Client: The target is a Flavobacteriaceae thioesterase: MFLRNYTVKGEDVNDFMVMQNAAYLKYASKIVETFLFVNGFTNLKMNSSKVGLQKRNDQIKHFKNLMFTKSFSVELVCKEIGLCQQKMSVEVYFYNDKEELSTKVIRELFWFDYTTWQTLTPPKVIAKHFIEQETLKRVG

The starting nanobody is: QLQLVESGGGLVQAGGSMRLSCAASGTIIGYAMGWHRQAPGKQRELVAKIEGDTTYYDDSVKGRFTISRDNTKNTVYLQMNSLKVEDTAVYYCAALDEENKEDMYWGQGTQVTVSS

A model of the two together, with the target as the first chain:
């Protein structure tokens, strides 16, 4: 379980004092960055090597609000890796202070070369956290 | 969110020239700007990019294509000379935020067709 705890800040909310979609996407990026850091990929290392993650697609599924000043937790779950071993799917779950699922972000990620603007196969230390998706069917 | 709109594509004879334009909805300062192309049945490939004053060109277009930018008009150009049938593709403008590199913005593409 890869999980981090936070408190809803003023910058995270709309005029109704509930967390806005932009904040959910920001926290999703933050927990992925933390996951990379824990696995040896600091921002400094990635910037010096001119590699890093690119997101291609986000889906947000909302169930309950997160309210200003309340605590919440964010959980990262690594799902599939497919499309020639390059497309990584993650799900980011947001839980309120009662541990109820409030929001789910589904995100597609690619390891990316910022010099050539090409997608890459992610490092093995990252890829091992994902379930390999079979993209070719050769069953008899 | 930065929106990109390409123009200038069309039909041209081999050996001819064409200039593509990419208009951005906001400032392009702070973005690396580039052109990709996708030929039928092939993967999208980087053709040229410009980051500050530094340019990059794919080997297949070096000496024939020139990328340039006008920050005051928020516009990026691709000058294409000595066109070949192999240059036939949909050309896409792309922008990469140099401070938030996880996002890349794309235009809808403009068709370039080079006839022999």

Where do they meet?

Consultant: With each chain numbered sequentially, not by an antibody scheme, the site includes a target loop carrying Y114 to W117, strand residues Q54, K55 and F112, and helix residue S29. The nanobody's CDR3 reaches the strands, while framework and CDR residues surround the target's W117. All structures and effects here come from computational prediction, not measurement.

Client: Call the running best design the reference. The first candidate has L96→I, at a CDR3 leucine touching the target's Y114 and W117.

Consultant: It is expected to be a stronger binder and becomes the reference. Isoleucine keeps both contacts and adds the target's F112, perhaps because its branching suits that aromatic cluster in this pose.

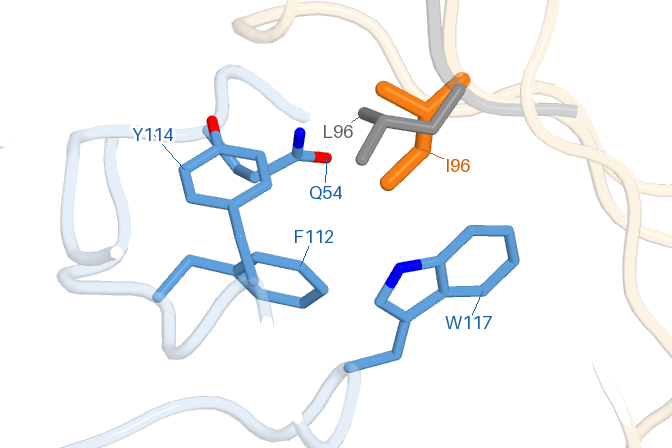
Binder mutation L96→I, with the old side chain gray, the new one orange, and target residues Q54, F112, Y114 and W117 blue. Here and below, any dashes link polar atoms that lie close in one sampled model; only those that persist from model to model count as bonds in the text.

Client: What about M33→G, E102→F and D103→W? M33 in CDR1 grazes the target's W117. Both CDR3 acids form salt bridges with target K55, and E102 also hydrogen-bonds to its backbone and to target S29.

Consultant: A stronger binder is expected, so all three carry forward. The pose shifts: F102 lies against target E33, L36, M46 and L53, while W103 meets target S29, V32, E33, L53, K55 and L109 and hydrogen-bonds to E33. The binder's F102 and M104 pair backbones with target L53. Burying rings between helix and strand probably outweighs the lost salt bridges, though no mutation is isolated here.

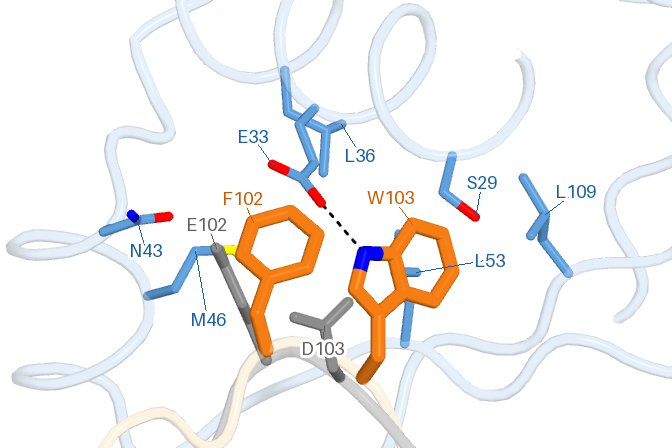
E102→F and D103→W near target E33, L36, M46 and L53, with the old binder laid onto the new pose.

Client: Next come K49→L, I96→W and F102→N. K49 in CDR2 hydrogen-bonds to the target's T115 backbone and touches W117, I96 meets the aromatic cluster, and F102 sits against the helices and target L53.

Consultant: This is expected to be a far weaker binder, and the reference stays. No reliable pose emerges. A lost hydrogen bond, crowding at 96 or the missing ring at 102 could each contribute.

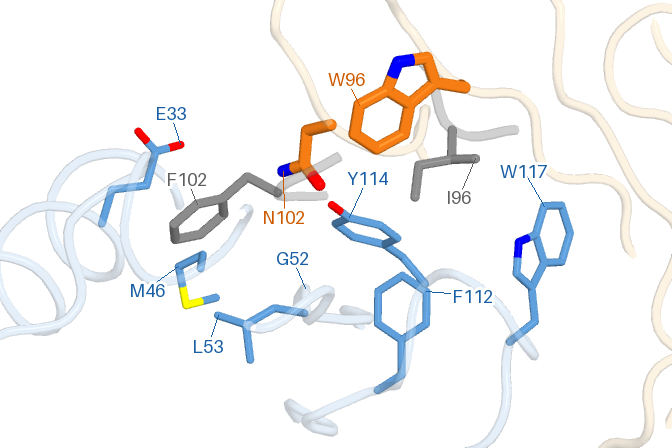
F102→N and I96→W laid onto the earlier pose, near target M46, L53, F112 and W117.

Client: And E51→V alone? That CDR2 glutamate only brushes the target's W117.

Consultant: The expectation is a much weaker binder, so E51 stays. The nanobody cannot be placed with confidence, and so faint a contact does not explain the loss.

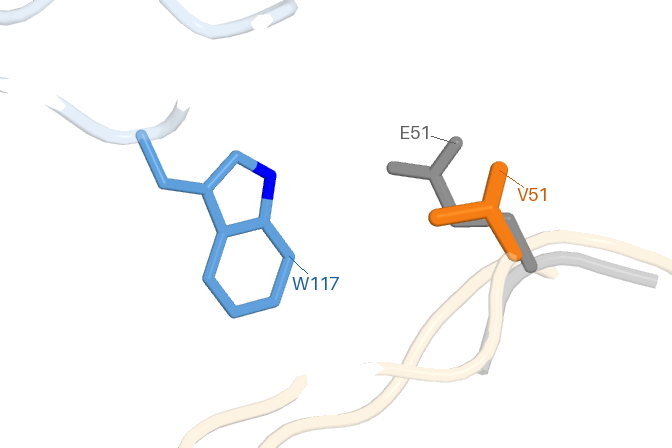
E51→V laid onto the earlier pose, beside target W117.

Client: How does M104→N fare? This CDR3 methionine pairs backbones with target L53 and rests against Q54, F112 and W117.

Consultant: It is set aside as an expected far weaker binder, with no dependable pose. A short, polar amide probably cannot fill the space that methionine's flexible, nonpolar chain occupies beside those rings.

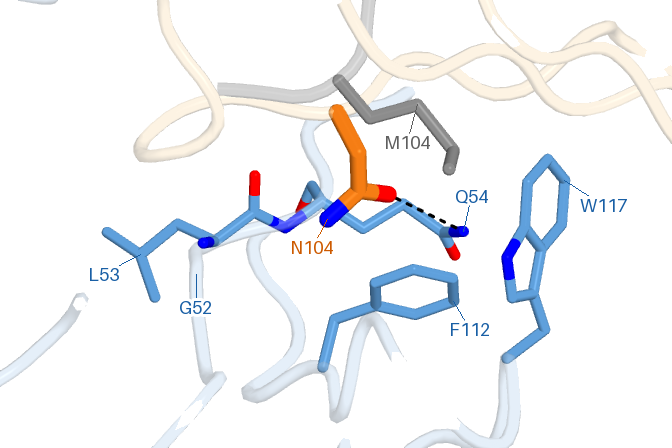
M104→N among target L53, Q54, F112 and W117.

Client: Suppose CDR1 takes A32→F and G33→R, where both residues hardly reach the target's W117.

Consultant: Predicted binding is about the same, and the reference is unchanged. F32 now leans on W117 and binder Y105 on target K55, while R33 stays marginal. Added contact need not bring a gain.

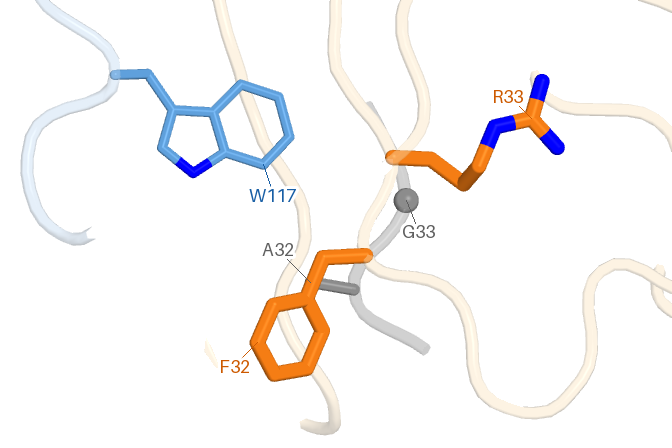
A32→F and G33→R beside target W117.

Client: What of W103→D? The tryptophan lies between the target's helix residues S29, V32 and E33 and strand residues L53, K55 and L109.

Consultant: A far weaker binder is expected, so W103 remains. No convincing pose is found. Aspartate likely leaves that pocket empty and brings a negative charge near the target's E33.

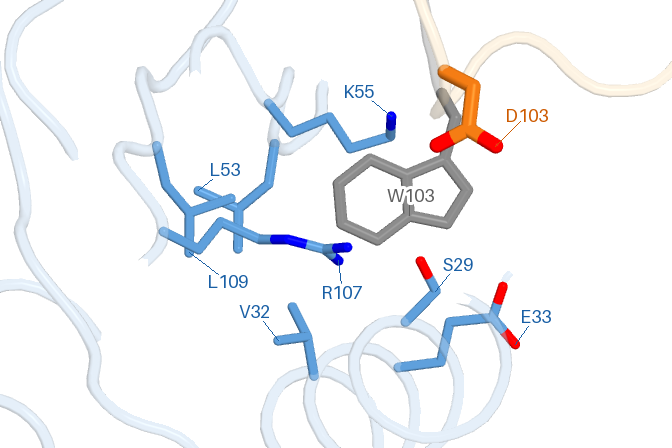
W103→D among target S29, V32, E33, L53, K55 and L109.

Client: Another candidate combines D53→G, I96→L and K101→R. D53 in CDR2 has no stable contact, I96 touches target F112, Y114 and W117, and K101 in CDR3 touches Y114.

Consultant: This one is expected to be a stronger binder and takes over as the reference. L96 and R101 keep the same partners, G53 has none, and binder A32 settles against target W117. The contacts do not show which mutation helps, but leucine evidently also reaches F112 in this pose.

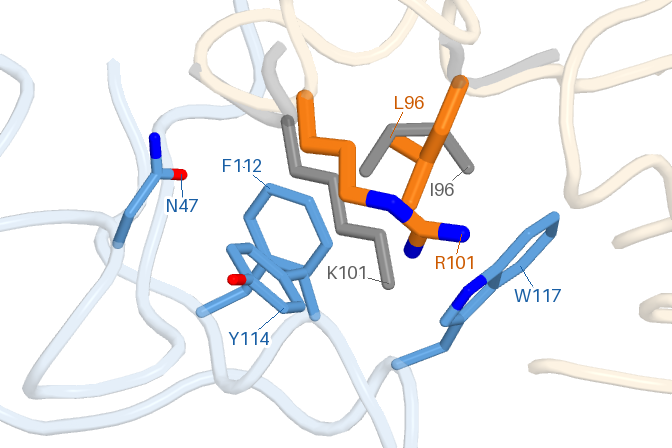
I96→L and K101→R near target N47, F112, Y114 and W117.

Client: Would M104→I change much? Methionine still contacts the target's L53 backbone, Q54, F112 and W117.

Consultant: It gives an expected much weaker binder and is dropped. Isoleucine keeps those contacts, but binder Q43 leaves target L83, and binder W106 loses its hydrogen bond to the target's K55 backbone. Other contacts form, including binder H36 to the target's W117 backbone, so the cause is unclear. Branching may alter how the nanobody sits.

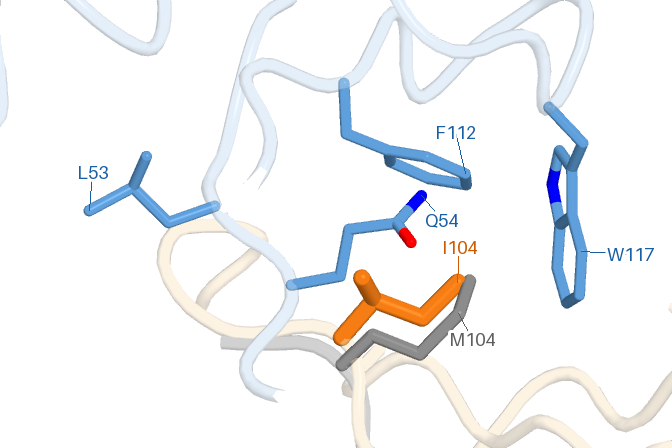
M104→I beside target L53, Q54, F112 and W117.

Client: Consider F102→E with D at 103, through W103→D. F102 touches target E33, L36 and M46 and bonds to the L53 backbone, while W103 fills its pocket between helix and strand.

Consultant: The pair is expected to make a far weaker binder, so the rings stay. The pose shifts, both acids regain salt bridges with target K55, and E102 again hydrogen-bonds to target S29. Exposed charge pairs seem a poor substitute for buried aromatic surface.

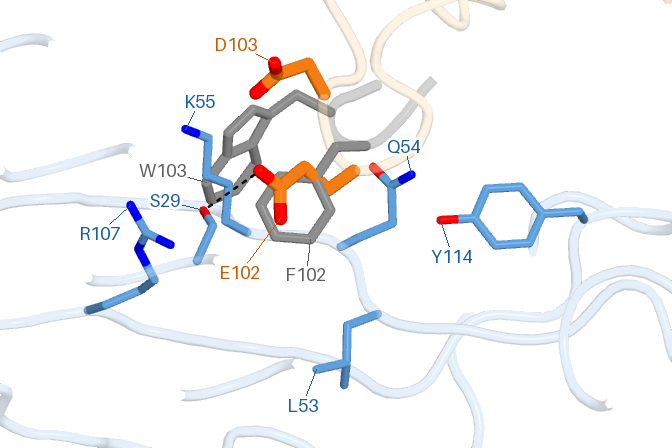
F102→E and W103→D near target S29, L53 and K55, with the old binder laid onto the new pose.

Client: And M104→F, replacing the methionine against the target's Q54, F112 and W117?

Consultant: Methionine is kept, since a much weaker binder is expected. Phenylalanine holds the same partners, but binder Q43 and W106 lose the same contacts as with isoleucine, and binder L96 parts from target W117. Despite some new contacts elsewhere, the rigid ring probably fits less well than a slender chain.

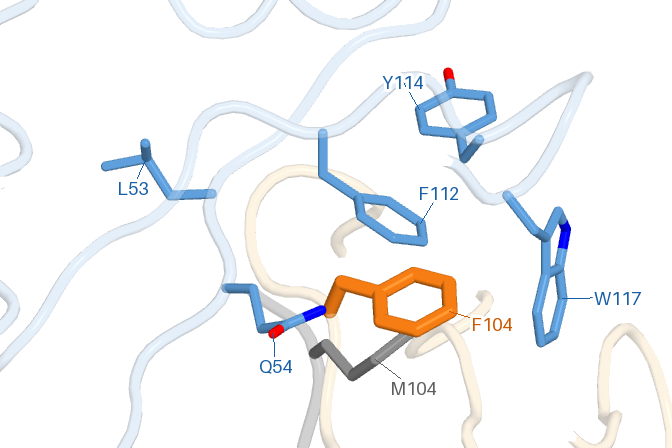
M104→F beside target L53, Q54, F112, Y114 and W117.

Client: What if G33→L accompanies F102→E and W103→D? G33 scarcely meets the target's W117, and the two rings lie between its helices and strands.

Consultant: This too is expected to be a far weaker binder and is not adopted. The pose shifts and the acids pair with target K55, while L33 stays peripheral, apparently unable to make up for the rings.

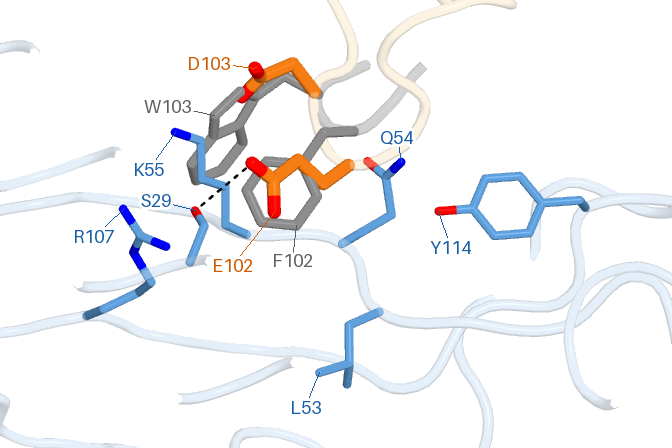
F102→E and W103→D near target S29, Q54 and K55, with the old binder laid onto the new pose.

Client: Take K49→F, A95→W and F102→H. K49 bonds to the target's T115 backbone and touches T116 and W117, A95 in CDR3 skims W117, and F102 meets target E33, L36 and M46.

Consultant: The prediction is a much weaker binder without a trustworthy pose, and the reference holds. Bulky rings may crowd the target loop, or histidine may be too polar at 102; the effects cannot be separated.

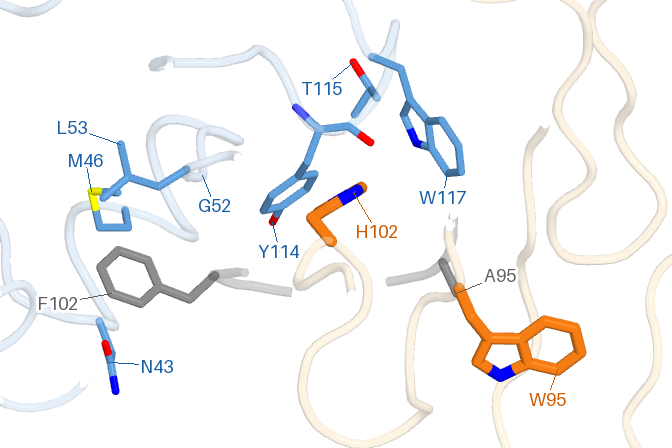
F102→H and A95→W laid onto the earlier pose, near target M46, L53, T115 and W117.

Client: How about K49→D, A95→E and W103→Y? The first two sit by the target's W117 loop, and W103 hydrogen-bonds to target E33 from its pocket.

Consultant: None carries forward, as this is expected to be a far weaker binder. Its placement is uncertain. Acids may be unwelcome beside W117, and tyrosine may underfill the pocket, but this candidate cannot judge tyrosine alone.

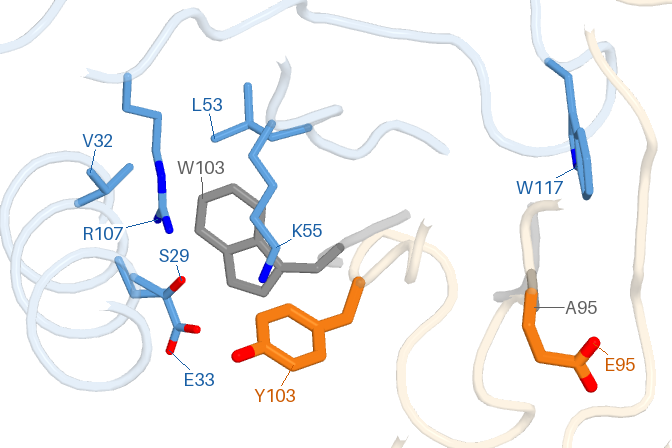
W103→Y and A95→E laid onto the earlier pose, near target V32, E33, L53 and W117.

Client: What does L96→D do, where leucine touches the target's F112, Y114 and W117?

Consultant: It yields an expected far weaker binder with no settled pose, so leucine stays. Burying a charge among those rings is probably costly, whereas leucine and isoleucine both offer nonpolar surface.

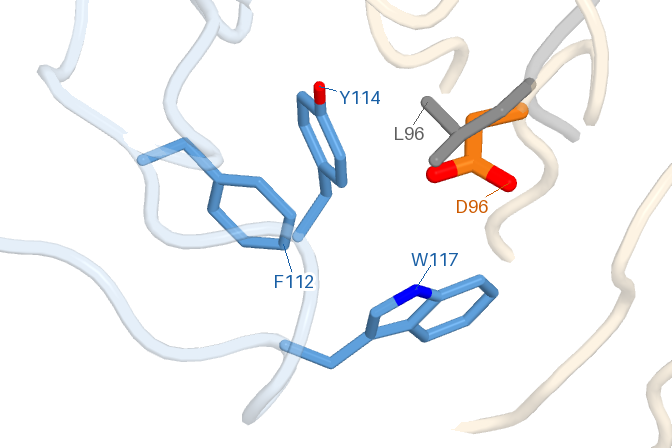
L96→D facing target F112, Y114 and W117.

Client: Then F102→W with W103→N? F102 rests on the target's helices, with W103 in the adjacent pocket.

Consultant: A much weaker binder is expected, leaving the reference in place. W102 lies against target K50 and Y114 instead, N103 finds no lasting partner, and binder M104 loses its backbone bond to target L53. Tryptophan at 102 apparently cannot stand in for tryptophan at 103.

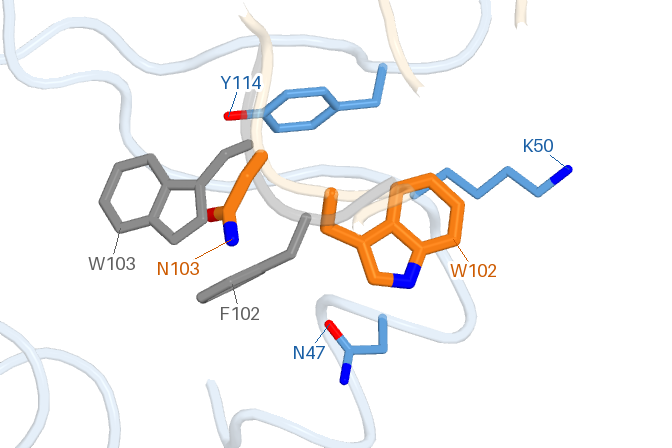
F102→W and W103→N with target N47, K50 and Y114, the old binder laid onto the new pose.

Client: And I29→S with R101→K? The binder's I29, in CDR1, has no consistent contact, and R101 touches the target's Y114.

Consultant: The candidate is expected to be a stronger binder and becomes the reference. K101 still touches Y114 and the new serine has no regular partner, so the contacts leave the gain unexplained.

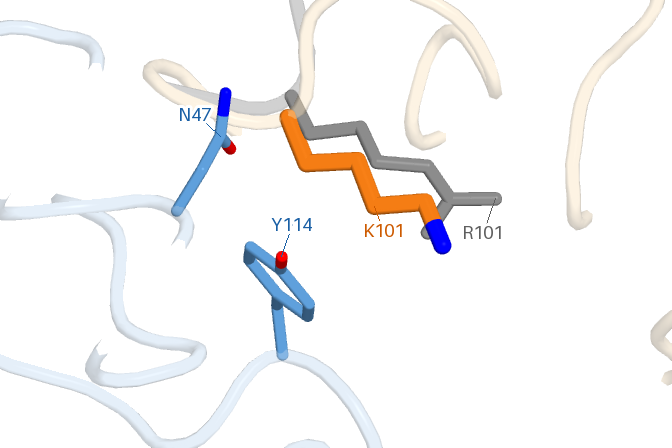
R101→K near target N47 and Y114.

Client: Which design is best overall?

Consultant: That one, which is expected to be a far stronger binder than the start. It carries I29→S, M33→G, D53→G, E102→F and D103→W, with L96 and K101 back as they began: QLQLVESGGGLVQAGGSMRLSCAASGTISGYAGGWHRQAPGKQRELVAKIEGGTTYYDDSVKGRFTISRDNTKNTVYLQMNSLKVEDTAVYYCAALDEENKFWMYWGQGTQVTVSS

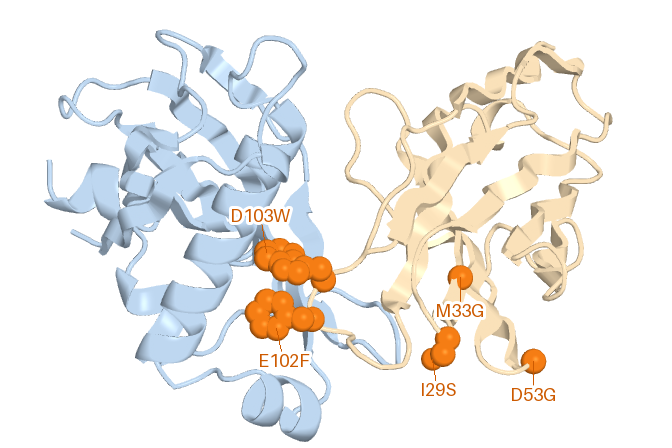
The final complex, with the target pale blue, the binder pale orange and side chains that differ from the start as orange spheres.

Client: So what does this target want from a binder?

Consultant: The predictions favor a nonpolar CDR3 whose backbone pairs with the target's L53. They prefer phenylalanine at 102 against target L36 and M46, and tryptophan at 103 between helix and strand, hydrogen-bonded to target E33. At 104 they favor flexible methionine over polar, branched or aromatic replacements, and at 96 leucine or isoleucine against target F112, Y114 and W117.

They also favor keeping binder E51, for reasons the contacts do not reveal. Binder K49 holds the target's T115 backbone and seems worth preserving, though it is only ever changed alongside other residues. They disfavor an acid at 96 or 103, moving the tryptophan from 103 to 102, and trading the aromatic pair for salt bridges to the target's K55.